We begin with a minibinder of 67 residues, modelled as two helices lying against a mostly helical surface. Its target is a bacterial co-chaperone DjlA N-terminal domain-containing protein.

Here is the target: MIWLSSSTLARLRDQLLERGAPPSMLAPAADTDDAYLDVLERDIGPLCEAMFLMMSADGDVATAEREVLRGAVRNLSHDSIRTVQIDALLERAKARVDRDGMKIRLDSVASELRADPARSEVAFVLAAAIAFADNLIADEENETLNTLAELLEISEDRANSLLDQLDEDMKQHPDRGTHDAAGA

And here is the starting design: QFLFFFAKNKKEFFYGLIYLLEDFLEKYREKKKKGGESDEEIFEVLFKVFLEILADFLRFFRERRRQ

Along the binder's first helix, Phe13, Phe14, Leu17, Ile18 and Leu21 cover a hydrophobic stretch that includes the target's Met51, Ile86, Leu126 and Ile130. The second helix sets Phe47, Phe50, Leu51 and Leu54 around the target's Val125. The binder's Lys10 and Arg65 add salt bridges to the target's Asp134, with Lys10 also reaching its Asp58.

Every structure and outcome we discuss is a model's prediction, with nothing measured in a lab. Each step edits the best design so far, which we call the baseline.

## Step 1: Positions 21 and 54

We change Leu21 to Ile and Leu54 to Tyr, and the design is predicted to bind far worse. Leu21 lay against the target's Ile44, Leu47 and Leu126, and Leu54 against its Val125, Ala129 and Leu166. The variant cannot be placed reliably. A tyrosine may be too bulky here, and isoleucine's branching may also fit poorly, but we cannot separate the two.

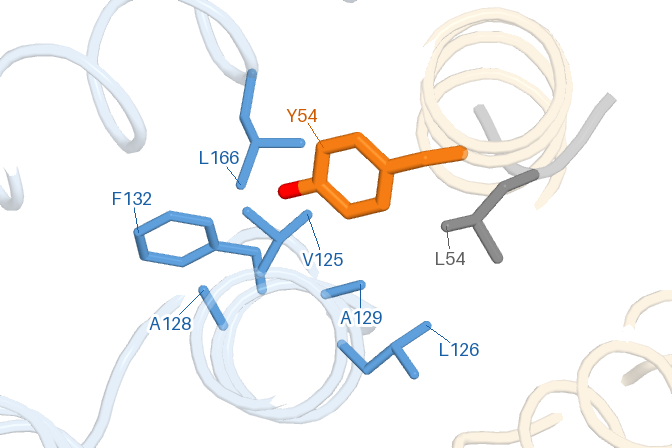
Leu54 to Tyr near target Val125, Ala129 and Leu166, with the old side chain gray, the new one orange and target residues blue. The close-ups each come from a single predicted structure, whose polar contacts are dashed; some don't hold up in repeat predictions, and the text doesn't count them.

## Step 2: Positions 13 and 67

Next come Phe13 to Asp and Gln67 to Trp. The predicted effect is strongly negative, and no dependable binding arrangement emerges. The terminal Gln67 only grazed the target, whereas Phe13 covered its Ala129, Ile130 and Ala133. That makes the aspartate the likelier cause, since burying a charge against nonpolar residues is costly.

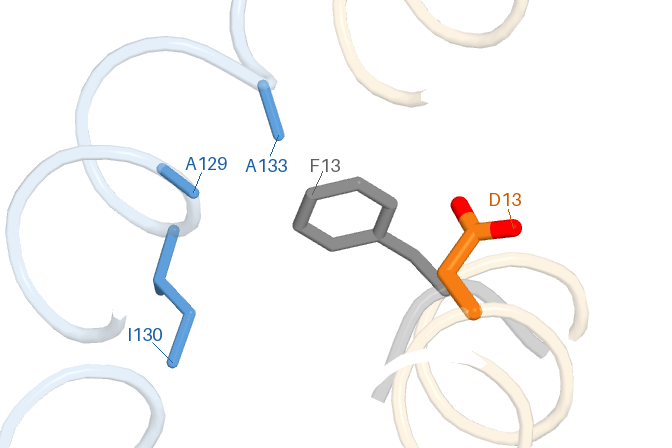
Phe13 to Asp, overlaid on the earlier pose, beside target Ala129, Ile130 and Ala133.

## Step 3: Positions 22 and 58

Glu22 to Phe, together with Leu58 to Met, is predicted to strengthen binding. The glutamate made only glancing contact, but the phenylalanine rests against the target's Ile44, Arg82 and Ile86. Met58 keeps the leucine's contacts with target Ala129, Phe132 and Met170, giving up Ala133. Extending the hydrophobic face with a ring plausibly helps, although the binder also shifts and neither edit is tested alone. Both enter the baseline.

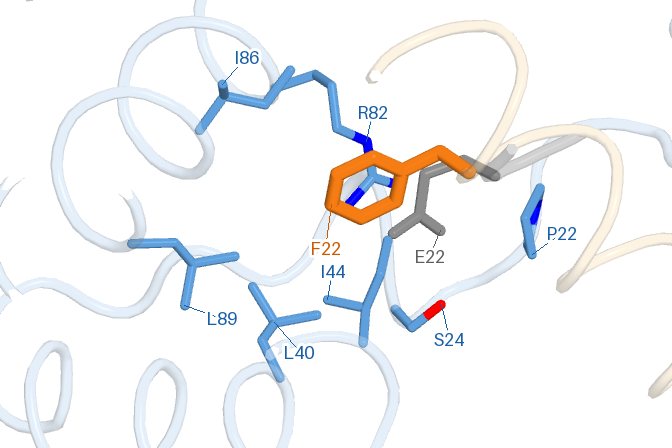
Glu22 to Phe among target Leu40, Ile44, Arg82 and Ile86.

## Step 4: Positions 55 and 66

With Ala55 to Met and Arg66 to Lys, the design is predicted to bind much worse. The small alanine sat against the target's Asp169 and Met170. Methionine reaches its Gln165 and Leu166 instead, and the binder's neighbouring Met58 loses Met170 too. Position 66 has little contact before or after, so I suspect the longer side chain at 55 disturbs a close fit. We keep neither edit.

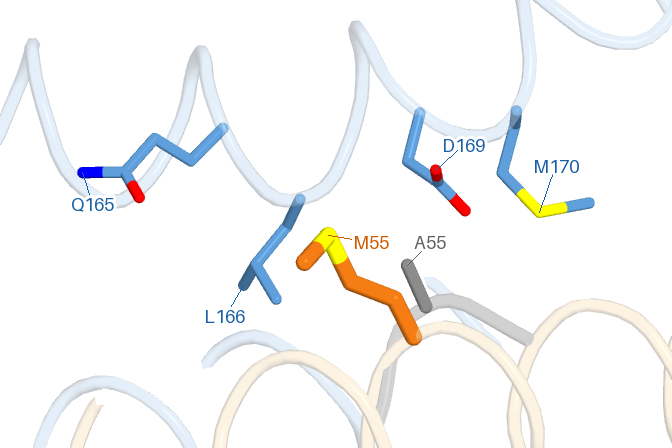
Ala55 to Met beside target Gln165, Leu166, Asp169 and Met170.

## Step 5: Positions 52 and 61

Now take Glu52 to Arg and Phe61 to Tyr. The predicted effect is positive, and both carry forward. Position 52 stays at the fringe of the target's Asp169, where a positive charge should be more welcome than a negative one. Tyr61 meets the target's Ala133, as the phenylalanine did. The binder shifts and sheds some contacts elsewhere, so the contacts alone do not explain the gain.

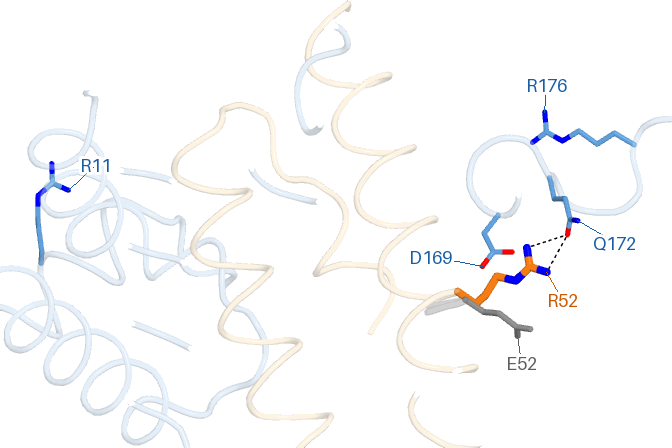
Glu52 to Arg near target Asp169, Gln172 and Arg176.

## Step 6: Positions 13 and 61

Changing Phe13 to Leu and Tyr61 to Asn is predicted to weaken binding greatly. Both rings touched the target's Ala133. Leu13 still does, but no longer reaches its Ala129, while Asn61 finds no lasting partner and the binder moves. This patch seems to prefer broad side chains, perhaps because its alanines offer a shallow surface. The baseline stands.

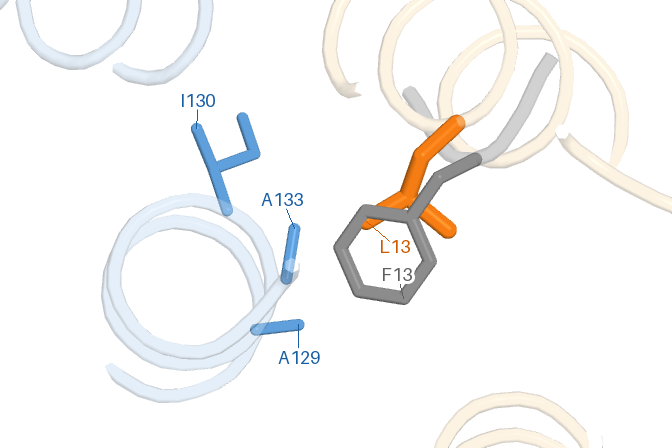
Phe13 to Leu next to target Ala129, Ile130 and Ala133.

## Step 7: Positions 22 and 58

What about Phe22 to Val with Met58 to Lys? This variant is predicted to bind far worse. Phe22 spanned the target's Ile44, Arg82, Ile86 and Leu89, while valine merely brushes Ile44. Lys58 forms a salt bridge with target Asp167, but leaves the Ala129, Phe132 and Met170 patch that methionine covered. In the shifted complex, the new charge pair apparently cannot repay the lost hydrophobic contact.

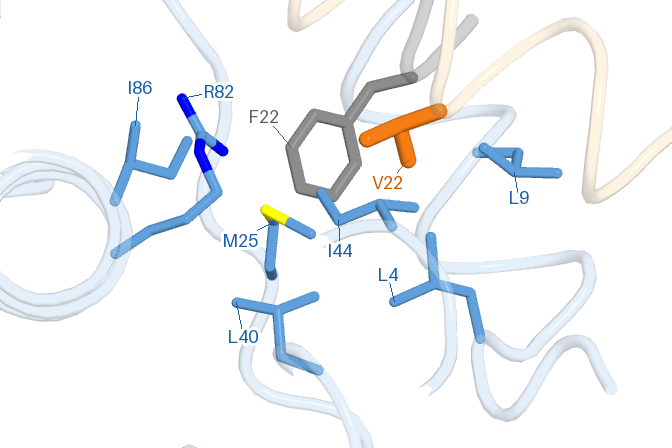
Phe22 to Val with target Ile44, Arg82 and Ile86.

## Step 8: Positions 12 and 22

Here we change Glu12 to Lys and Phe22 to Tyr, and the predicted effect is sharply negative. Glu12 had a salt bridge with the target's Arg74; lysine loses it and lies against target Val68. As the binder shifts, Tyr22 trades the phenylalanine's partners for the target's Leu40, Ser80 and Ile81. Either the charge reversal or a hydroxyl on a largely nonpolar patch could be responsible.

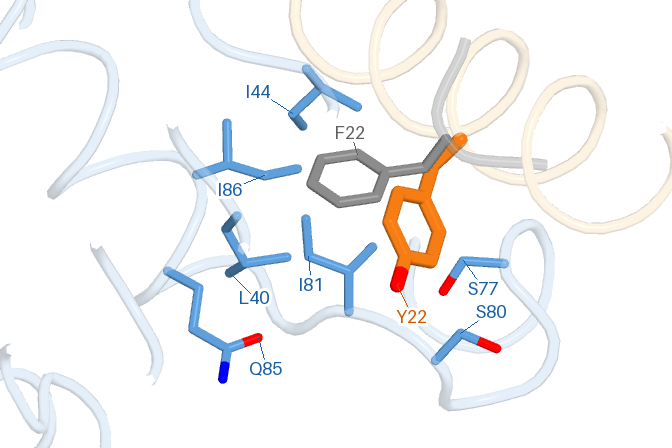
Phe22 to Tyr among target Leu40, Ile44, Ser80 and Ile81.

## Step 9: Positions 47 and 61

Phe47 to Tyr and Tyr61 to Arg are together predicted to weaken binding severely. Phe47 nestled among the target's Glu121, Val122, Val125 and Leu162, and Tyr61 covered its Ala133. The variant's placement is too uncertain to read new contacts. Both edits make a contacting side chain more polar, which may raise the cost of displacing water.

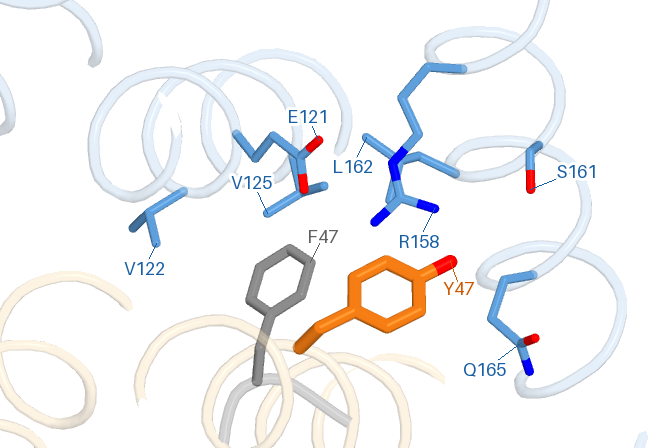
Phe47 to Tyr, superimposed on the earlier pose, near target Glu121, Val122, Val125 and Leu162.

## Step 10: Positions 18 and 54

After Ile18 to Asn and Leu54 to Arg, the design is predicted to bind much worse, and it settles into no trustworthy position. Ile18 met the target's Met51, Ile86 and Leu90, and Leu54 its Val125, Ala129 and Leu166. None of those side chains can satisfy an amide or a charge, so each helix probably loses a hydrophobic anchor.

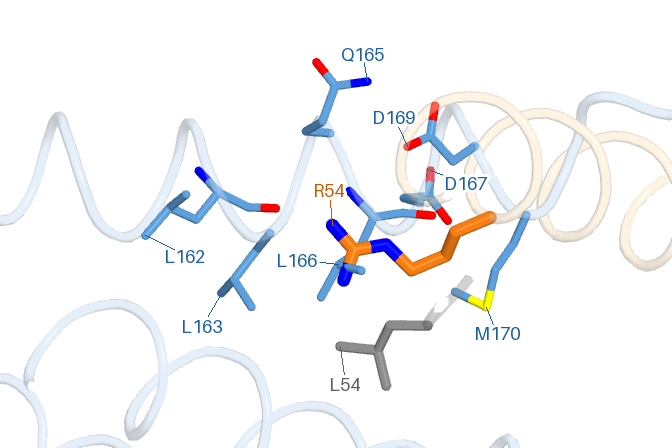
Leu54 to Arg, overlaid on the earlier pose, beside target Leu162, Leu166 and Asp169.

## Step 11: Positions 15 and 52

For Tyr15 to Leu with Arg52 to Tyr, the predicted effect is negative. Tyr15 touched the target's Val68 and Ile86 and hydrogen-bonded to its Thr83. The binder shifts, and leucine finds target Leu69, Ala72 and Val73, which may partly offset the lost bond. Tyr52 still skims the target's Asp169, but without a complementary charge. Our baseline remains the design from step 5.

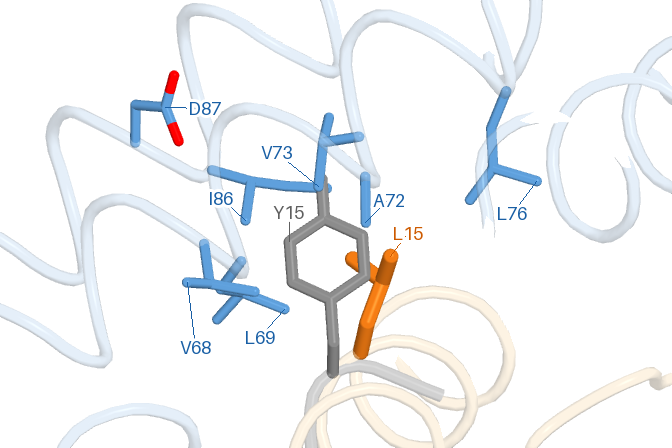
Tyr15 to Leu among target Val68, Leu69, Ala72 and Val73.

## Step 12: Positions 61 and 62

We turn to Tyr61 to Leu and Arg62 to Trp, a pair predicted to weaken binding greatly. Arg62 hydrogen-bonded to the target's Asn135 and to the backbone of its Phe132 and Ala133. Tryptophan only leans on Asn135, and Leu61 loses the tyrosine's contact with Ala133 as the binder moves. Together, the edits seem to loosen the hold on this target loop.

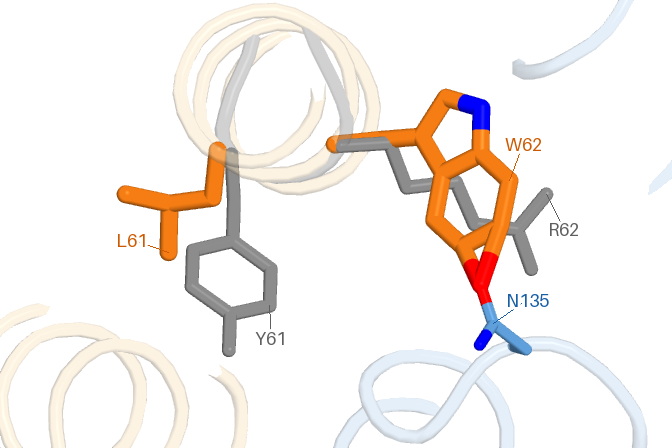
Arg62 to Trp and Tyr61 to Leu near target Asn135, with the old binder overlaid on the new pose.

## Step 13: Positions 2 and 11

With Phe2 to Pro and Lys11 to Gly, the design is predicted to bind better, and it becomes the baseline. Position 2 has no stable target contact either way. Lys11 lay along the target's Thr63, Ala64 and Glu67, whereas glycine hydrogen-bonds to Glu67 through its own backbone. The binder's Phe14 and Tyr15 gain target Val68 and Ala72 respectively, though its Arg62 lets go of Asn135. Removing a side chain may let the first helix sit closer, but the proline could also contribute.

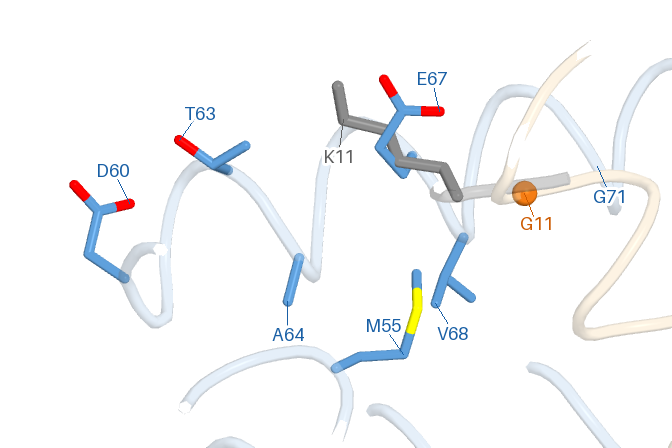
Lys11 to Gly beside target Thr63, Ala64, Glu67 and Val68.

## Step 14: Positions 3 and 51

Now we make Leu3 to Glu and Leu51 to Arg. The predicted effect is strongly negative. Leu3 rested on the target's His78, while glutamate only grazes its Arg74. Arg51 hydrogen-bonds to target Gln165 but gives up the leucine's contacts with Val125 and Leu166. Elsewhere, the binder's Gly11 loses its backbone bond and Phe50 loses target Val125. Either edit might lie behind these losses.

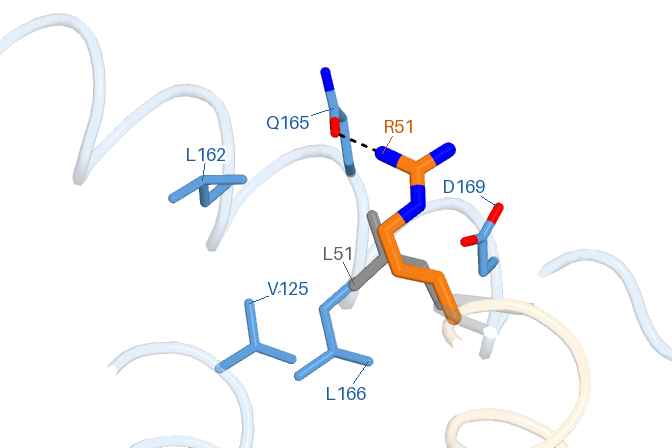
Leu51 to Arg near target Val125, Gln165 and Leu166.

## Step 15: Positions 4 and 51

Pairing Phe4 to Tyr with Leu51 to Arg leaves predicted binding about the same, so the baseline stays. Neither ring at position 4 engages the target steadily. Arg51 again bonds to target Gln165, and here touches Leu162 despite the like charge of target Arg158 nearby. So arginine can be tolerated at 51, and it is unlikely to explain the previous drop by itself.

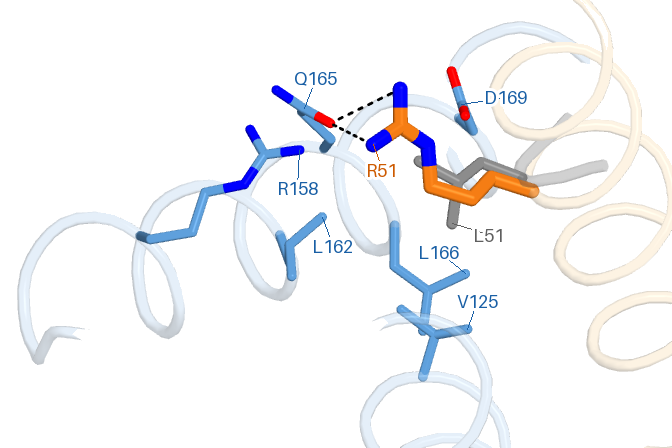
Leu51 to Arg with target Arg158, Leu162 and Gln165.

## Step 16: Positions 5 and 51

Phe5 to Pro with Leu51 to Arg is predicted to weaken binding. Position 5 has no persistent contact before or after, and Arg51 bonds to target Gln165. As in step 14, the binder loses Gly11's backbone bond and Phe50's contact with target Val125. The differing outcomes with Arg51 suggest that the accompanying loop edit matters, perhaps by changing how the first helix sits.

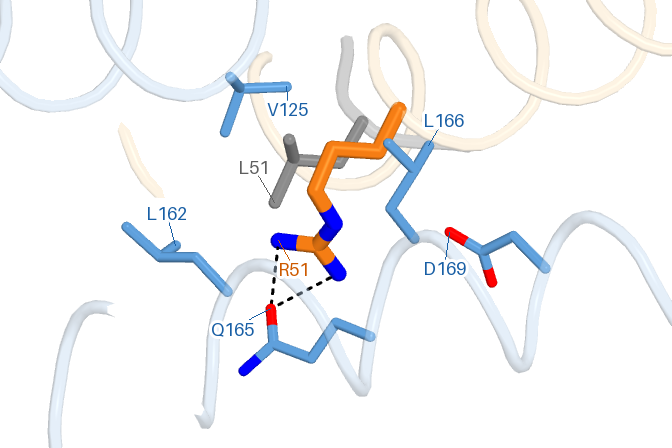
Leu51 to Arg beside target Val125, Leu162, Gln165 and Leu166.

## The design and its lessons

The best design is the one from step 13, predicted to bind far better than the start, with a confidently modelled interface. It carries Phe2 to Pro, Lys11 to Gly, Glu22 to Phe, Glu52 to Arg, Leu58 to Met and Phe61 to Tyr.

Here is its sequence: QPLFFFAKNKGEFFYGLIYLLFDFLEKYREKKKKGGESDEEIFEVLFKVFLRILADFMRFYRERRRQ

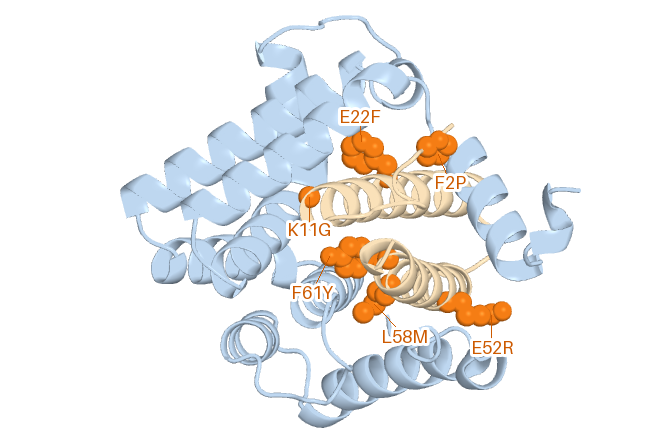
The whole final complex, with the target pale blue, the binder pale orange and side chains that differ from the start as orange spheres.

So what does this target want? Remembering that the edits came in pairs, we can say the predictions favor a broad hydrophobic face across both binder helices. The first supplies rings at 13, 14, 15 and 22 and aliphatic side chains at 17, 18 and 21. The second supplies phenylalanines at 47 and 50, leucines at 51 and 54, a small residue at 55 and a nonpolar one at 58.

Around that face, they favor glycine at 11 and matched polar groups: the binder's Lys10 with target Asp58, Glu12 with target Arg74, Arg52 near target Asp169, and Tyr61 and Arg65 with target Asp134.

They argue against shrinking the rings at 13, 15, 22 and 61, adding bulk at 54, 55 or 62, and reversing the charge at 12. Above all, they favor keeping new charges and polar groups away from positions 13, 18, 22, 47, 54 and 58, where the target offers mostly nonpolar surface.